Editing an antibody Fv against an archaeal DUF357 protein

The target was a DUF357 domain-containing protein from a Micrarchaeota archaeon, possibly a single domain of it. The site was a helical surface mixing charged, aromatic and aliphatic side chains. All structures and outcomes below came from prediction rather than measurement, so effects on binding are informed guesses.

Target sequence: MQKSRAEKSLKKLYSRIDDSKSLGHHSRYPDVFNLAMQYAGDAAYYFKKEDYFSSFGCSDYAYGLLDALLILEGKKGDFPE

Starting Fv: VH: QVQLVQSGAEVKKPGASVKVSCKASGYTFTSYDIHWVRQAPGQGLEYMGWINLNNGTTNYAQKFQGRVTMTRDTSISTVYMEVRRLRSDDTAVYYCATLYWNYSVWGQGTLVTVSS VL: DIVMTQSPSSLSASVGDRVTITCRASQNVYSSLHWYQHEPGKAPKLLIYAADMLAGGVTSRFSGSGSGTDFTLTISTLQPEDFATYYCLQGYRDPDTFGGGTKVDIK

Numbering runs sequentially along each chain rather than by an antibody scheme. Binder residues are marked VH or VL, and unmarked residues belong to the target. Each candidate was made from, and compared with, the best design so far, called the incumbent.

The first candidate was VL Ser31→Trp/VL Arg93→Tyr. The serine in CDR-L1 grazed Asp18 and Lys21, and the arginine in CDR-L3 formed a salt bridge with Glu7. It ranked level with the starting design, which was retained. The tryptophan packed against Tyr14 and Asp18, the tyrosine only brushed Lys48, and VH Asp33 lost a hydrogen bond to Tyr45. New packing may have offset the lost polar contacts.

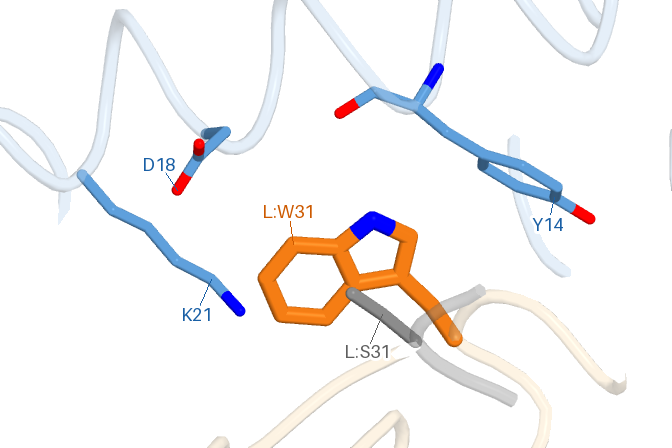
VL Ser31→Trp beside Tyr14, Asp18 and Lys21, with the old side chain gray, the new one orange and target residues blue. Each close-up shows one of several predicted models, with close polar atoms joined by dashes; the text counts only contacts that most of the models share.

VH Asn52→Asp/VL Ser32→Tyr replaced a CDR-H2 hydrogen-bond partner of Tyr45 and a CDR-L1 serine that scarcely reached Tyr14. The pair ranked far lower. No reliable binding arrangement emerged, so new contacts could not be read; added charge near Tyr45 or excess bulk near Tyr14 might have been responsible.

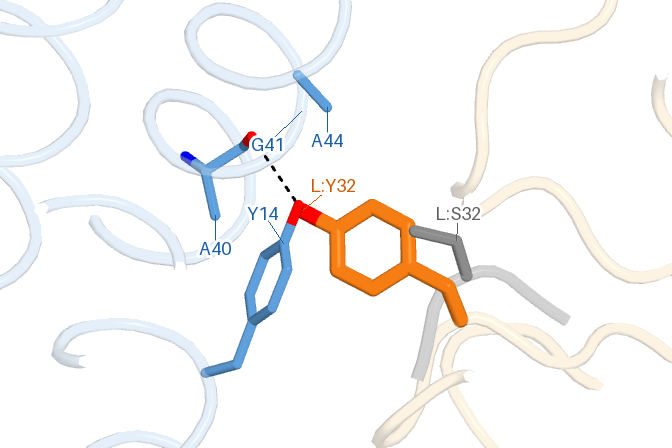
VL Ser32→Tyr with Tyr14, Ala40, Gly41 and Ala44.

The same asparagine was changed in VH Asn52→Gly/VL Tyr49→Arg, along with a framework tyrosine lightly touching Asn34. This candidate also ranked far lower, and its placement was uncertain. Both substitutions of VH Asn52 suggested that its amide mattered, although neither was tested alone.

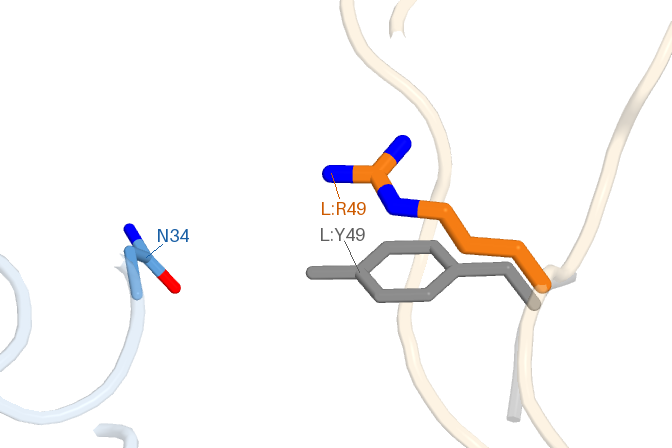
VL Tyr49→Arg near Asn34, with the variant superposed on the earlier design's pose.

Next came VH Asp33→Leu/VL Tyr49→Val/VL Asp96→Arg. Besides the framework tyrosine, it replaced a CDR-H1 aspartate that contacted Tyr45 and paired with Lys49, and a CDR-L3 aspartate paired with Lys48. It fell far below the incumbent, with no dependable model of the complex. Removing two acids and introducing a positive charge probably suited the adjacent target lysines poorly.

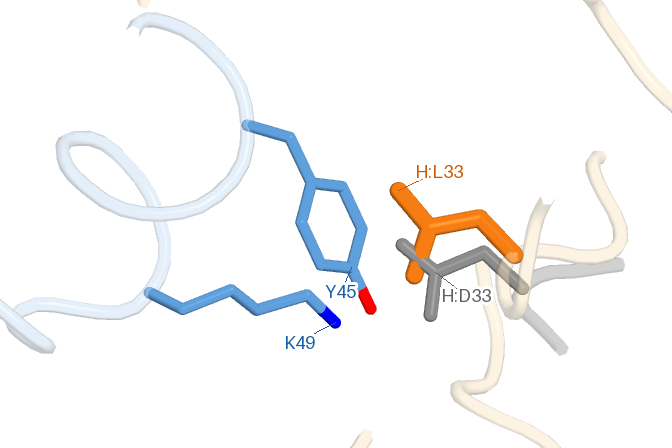
VH Asp33→Leu with Tyr45 and Lys49, the variant overlaid on the earlier design's pose.

VL Ala50→Met/VL Asp96→Ser altered a CDR-L2 alanine at the fringe of Lys21 and Met37, together with the acid bridging to Lys48. The ranking was much lower, and the Fv could not be placed with confidence. Serine cannot form that salt bridge, though crowding by methionine was also possible.

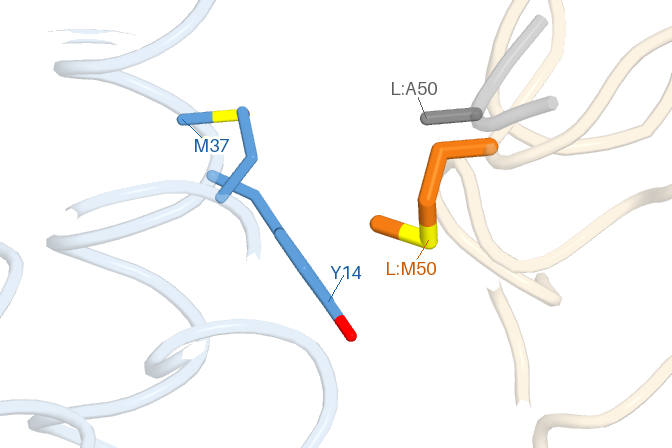
VL Ala50→Met with Tyr14 and Met37.

Two tyrosines were exchanged in VH Tyr100→Asn/VL Tyr30→Val. The first, in CDR-H3, hydrogen-bonded to the side chain and backbone of Asp42; the second, in CDR-L1, lay against Lys11 and Tyr14. The candidate ranked lower. Its pose was unresolved, but the shorter replacements presumably lacked the reach and surface of the rings.

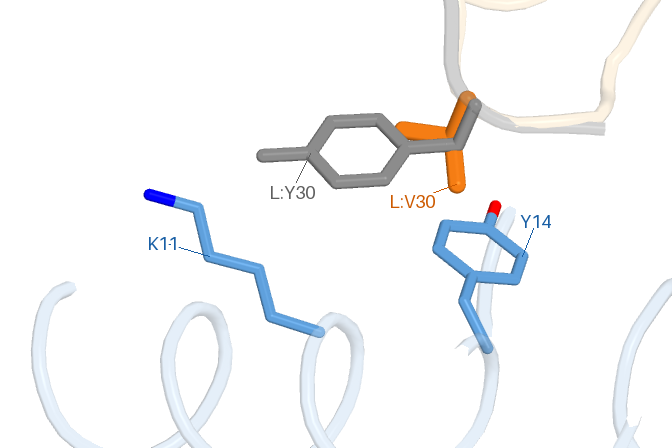
VL Tyr30→Val with Lys11 and Tyr14, the variant placed on the earlier design's pose.

VH Ser31→Asn/VL Ser31→Lys/VL Arg93→Leu changed a CDR-H1 serine skimming Tyr45, the serine near Asp18 and Lys21, and the arginine paired with Glu7. It ranked far higher and became the incumbent. The asparagine packed on Tyr45, the lysine formed a salt bridge with Asp18, and the leucine made slight contact with Lys48. Elsewhere, VL Tyr49 met Met37 and VL Asp52 gained a backbone hydrogen bond with Lys21, while VL Tyr30 left Lys11. The new charge pair was a plausible contributor, though the three edits could not be separated. The Glu7 bridge appeared dispensable.

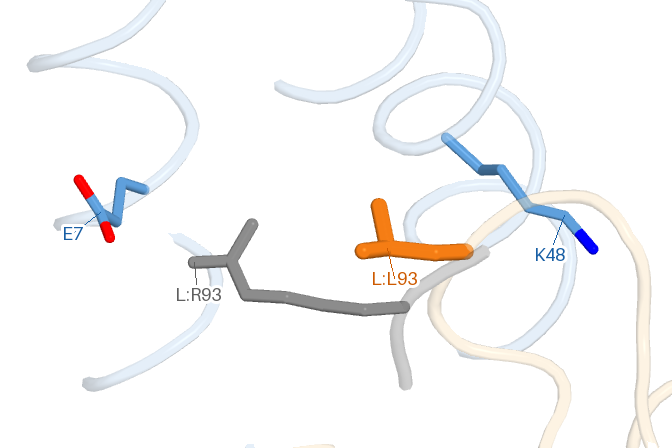
VL Arg93→Leu with Glu7 and Lys48.

In VL Ser32→Val/VL Asp96→Glu, the serine had no stable target contact and the aspartate paired with Lys48. This candidate ranked higher, and both edits were carried forward. Glutamate preserved the salt bridge, valine just reached Tyr14, and VL Tyr30 gained packing on that ring. Hydrogen bonds from VH Asp33 to Tyr45 and from the VL Gly91 backbone to Lys48 disappeared. A longer acid and a small hydrophobic group may have fitted these surfaces more comfortably.

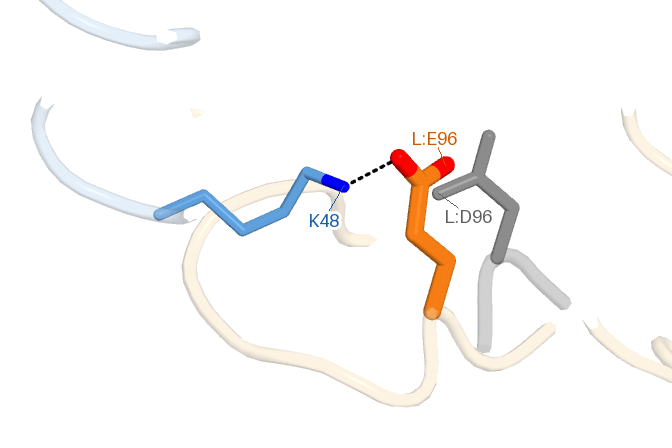
VL Asp96→Glu with Lys48.

VH Phe29→Ala/VL Lys31→Asn/VL Glu96→Tyr replaced a CDR-H1 residue with no lasting target contact, the lysine engaging Tyr14 and Asp18, and the acid facing Lys48. The result ranked far lower. Neither alanine nor asparagine held a contact, and tyrosine merely grazed Lys48. VL Tyr92 and VL Asp94 also lost their packing on Phe47 and Lys48, respectively. The loss of two salt bridges was the likeliest explanation.

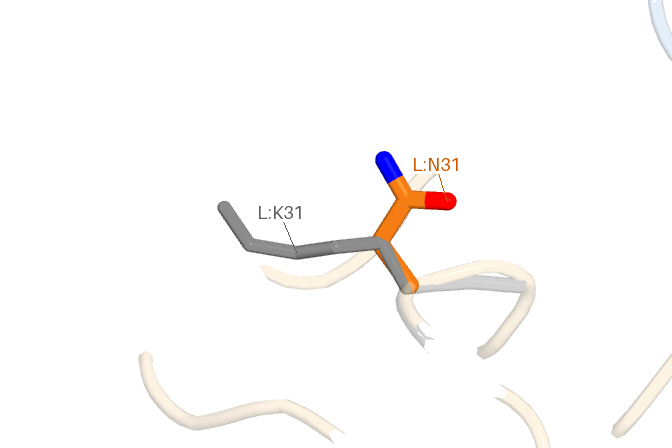
VL Lys31→Asn, with the old binder overlaid on the new pose and no target residue near enough to draw.

VH Asp33→Tyr/VL Glu96→Asp changed the residue that packed on Tyr45 and bridged to Lys49, and shortened the partner of Lys48. It ranked far beneath the incumbent and yielded no trustworthy pose. Because aspartate had served at VL position 96 in earlier incumbents, suspicion fell mainly on the bulky, uncharged replacement for VH Asp33.

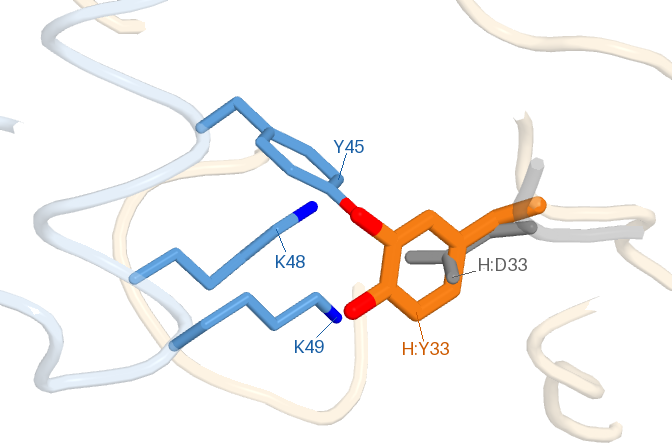
VH Asp33→Tyr with Tyr45, Lys48 and Lys49.

Within CDR-L3, VL Gly91→Ser/VL Asp94→Glu altered a glycine marginally touching Lys48 and an aspartate that both packed and paired with it. A lower ranking followed. Serine remained marginal, while glutamate kept the packing but moved its salt bridge to Lys49, and VH Thr30 lost packing on Asp42. The longer acid may have overshot its original partner.

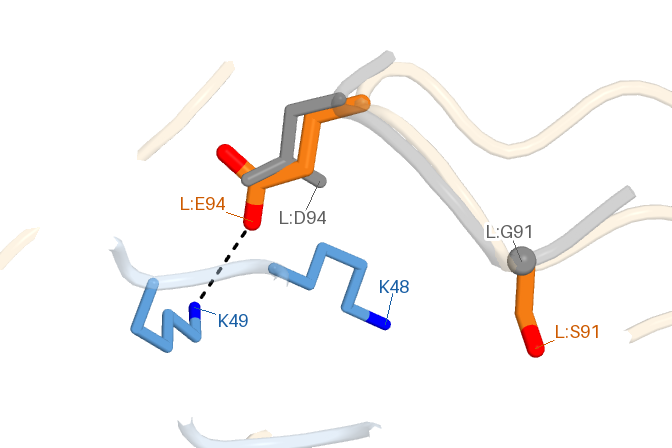
VL Asp94→Glu and VL Gly91→Ser with Lys48 and Lys49.

VH Phe29→Ser/VL Asp52→Glu involved the noncontacting phenylalanine and a CDR-L2 acid that had a backbone hydrogen bond with Lys21 and sat near the like-charged Asp18. The ranking was essentially unchanged, and the incumbent stayed. Serine made no steady contact; glutamate added packing on Lys21 and kept both the bond and the proximity to Asp18. Either acid seemed acceptable, and the phenylalanine inessential.

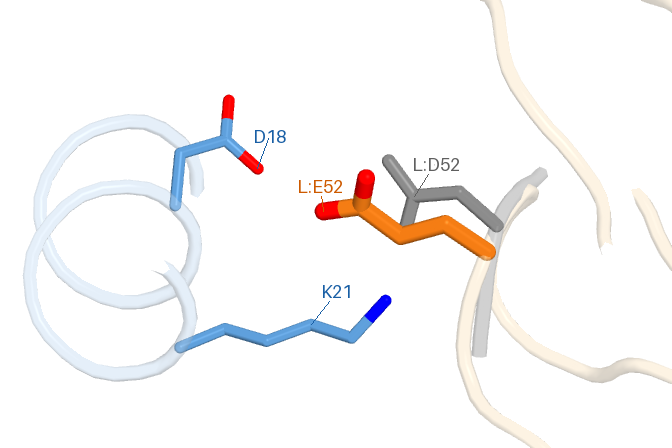
VL Asp52→Glu with Asp18 and Lys21.

VH Thr30→Lys/VL Gly91→Ser replaced a CDR-H1 threonine that packed and hydrogen-bonded with Asp42, and again the glycine near Lys48. Ranking higher, it took over as incumbent. The lysine had no persistent target contact, and the serine hardly touched Lys48. In CDR-H3, however, VH Tyr100 gained a hydrogen bond to the Asp42 backbone, and VH Trp101 both packed on Met37 and bonded to its backbone. The benefit may have come indirectly from better seating of that loop. The serine's presence here also pointed to VL Asp94→Glu as the earlier liability.

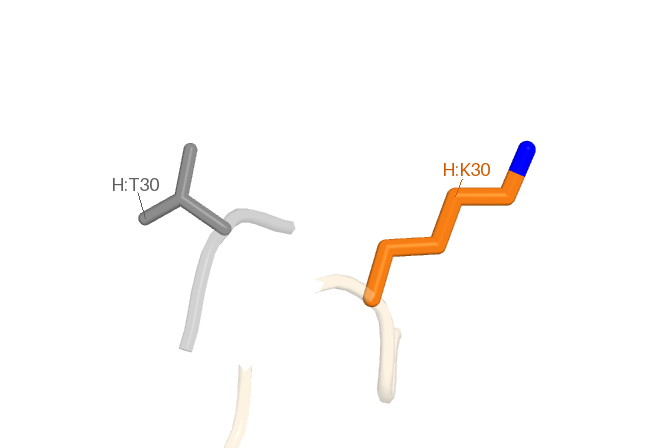
VH Thr30→Lys, with the old binder superposed on the new pose and no target residue within drawing distance.

The candidate VH Asn102→Thr/VL Asp94→Tyr changed a CDR-H3 residue without steady target contact and an acid paired with Lys48. It ranked much lower. Threonine packed against Met37 and Gln38, and tyrosine against Lys48, but the salt bridge was gone, as were the hydrogen bonds of VH Tyr100 to Asp42 and VH Trp101 to Met37. New contacts from VH Asp33, VL Tyr49 and VL Ser91 apparently could not compensate.

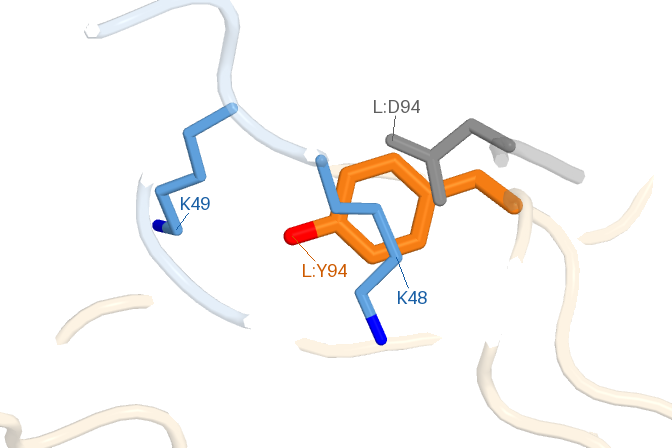
VL Asp94→Tyr with Lys48 and Lys49.

In CDR-L1, VL Tyr30→Trp/VL Lys31→Tyr replaced the tyrosine that now hydrogen-bonded to Glu7 and packed on Glu7, Lys11 and Tyr14, and the lysine engaging Tyr14 and Asp18. The pair ranked far lower. Tryptophan kept Lys11 and Tyr14 but lost Glu7, while the new tyrosine kept Tyr14 and offered Asp18 only a hydrogen bond. VL Val32 lost Tyr14, and backbone hydrogen bonds with Met37 and Lys21 vanished. Larger rings seemed poor substitutes for a well-placed hydroxyl and a positive charge.

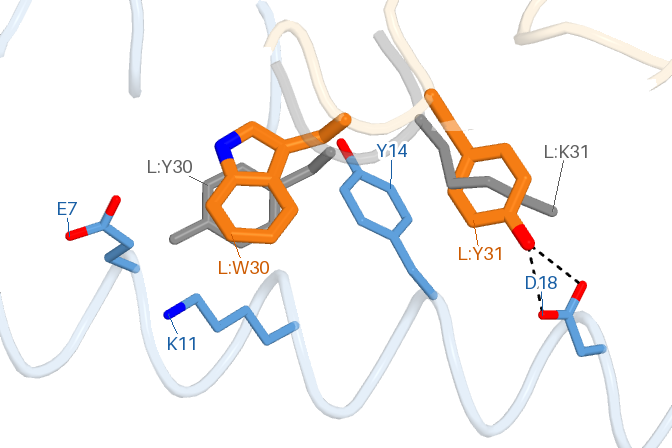
VL Tyr30→Trp and VL Lys31→Tyr with Glu7, Lys11, Tyr14 and Asp18.

VH Tyr100→Phe/VL Tyr92→Gln/VL Leu93→Val affected the tyrosine bonded to Asp42 and resting on Tyr45, a CDR-L3 tyrosine bonded to Glu7 and resting on Phe47, and a leucine brushing Phe47 and Lys48. This combination landed far lower in the ranking. Phenylalanine held no steady contact, glutamine and valine touched only faintly, and VH Trp101 lost Met37, although a few contacts formed elsewhere. Removing two hydroxyls that served target carboxylates was probably costly.

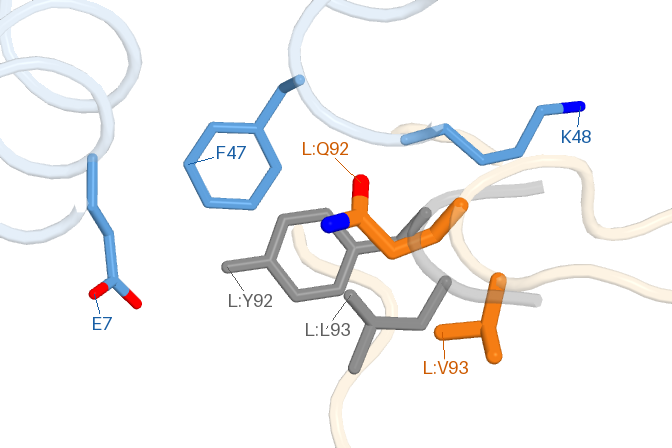
VL Tyr92→Gln and VL Leu93→Val with Glu7, Phe47 and Lys48.

VL Val32→Leu/VL Ser91→Val enlarged a valine now packed on Tyr14 and Ala44 and a serine at the edge of Lys48. It ranked far lower. Leucine retained only Tyr14, and the new valine added no firm contact. VH Tyr100 lost its bond to the Asp42 backbone, and both VH Trp101 and VL Met53 lost packing on Met37. Extra bulk may have lifted the Fv, consistent with the earlier tyrosine at VL position 32.

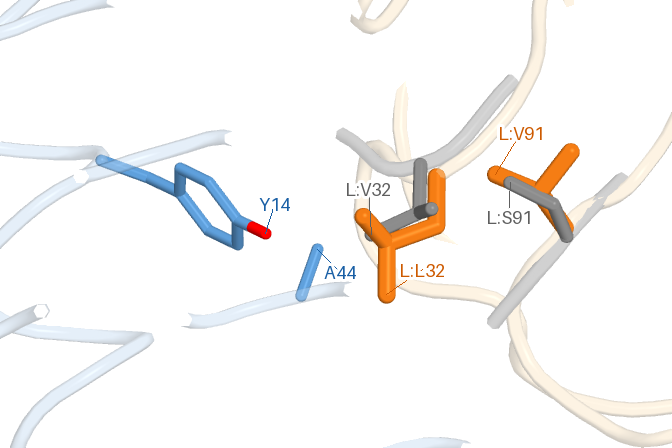
VL Val32→Leu and VL Ser91→Val with Tyr14 and Ala44.

The best design overall therefore carried VH Thr30→Lys/VH Ser31→Asn and VL Ser31→Lys/VL Ser32→Val/VL Gly91→Ser/VL Arg93→Leu/VL Asp96→Glu. It ranked far higher than the start, with a confidently predicted interface.

Final Fv: VH: QVQLVQSGAEVKKPGASVKVSCKASGYTFKNYDIHWVRQAPGQGLEYMGWINLNNGTTNYAQKFQGRVTMTRDTSISTVYMEVRRLRSDDTAVYYCATLYWNYSVWGQGTLVTVSS VL: DIVMTQSPSSLSASVGDRVTITCRASQNVYKVLHWYQHEPGKAPKLLIYAADMLAGGVTSRFSGSGSGTDFTLTISTLQPEDFATYYCLQSYLDPETFGGGTKVDIK

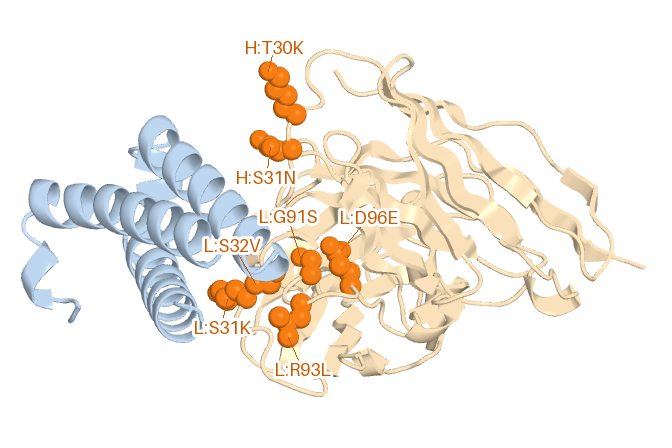
The whole final complex, with the target pale blue, the binder pale orange and side chains differing from the start as orange spheres.

The predictions favored complementary charges at both ends of the site: VL Asp94 and VL Glu96 for Lys48, VH Asp33 for Lys49, VL Lys31 for Asp18, and an acid at VL position 52 beside Lys21. They also favored tyrosines that could both pack and hydrogen-bond, with VH Tyr100 serving Asp42, and VL Tyr30 and VL Tyr92 serving Glu7. Among residues never edited, VH Trp101 covered Met37, Ala40, Gly41 and Ala44, VH Trp50 lay on Lys49, and VL Met53 met Lys21, Phe33 and Met37.

Since every candidate combined edits, these preferences remained inferences. The modelled interface did best with a compact valine at VL position 32, a small residue at VL position 91 and asparagine retained at VH position 52. The predictions argued against neutralizing or reversing the acids facing Lys48 and Lys49, lengthening VL Asp94, stripping the tyrosine hydroxyls, or trading a charge pair for aromatic bulk, apart from the dispensable one at VL position 93.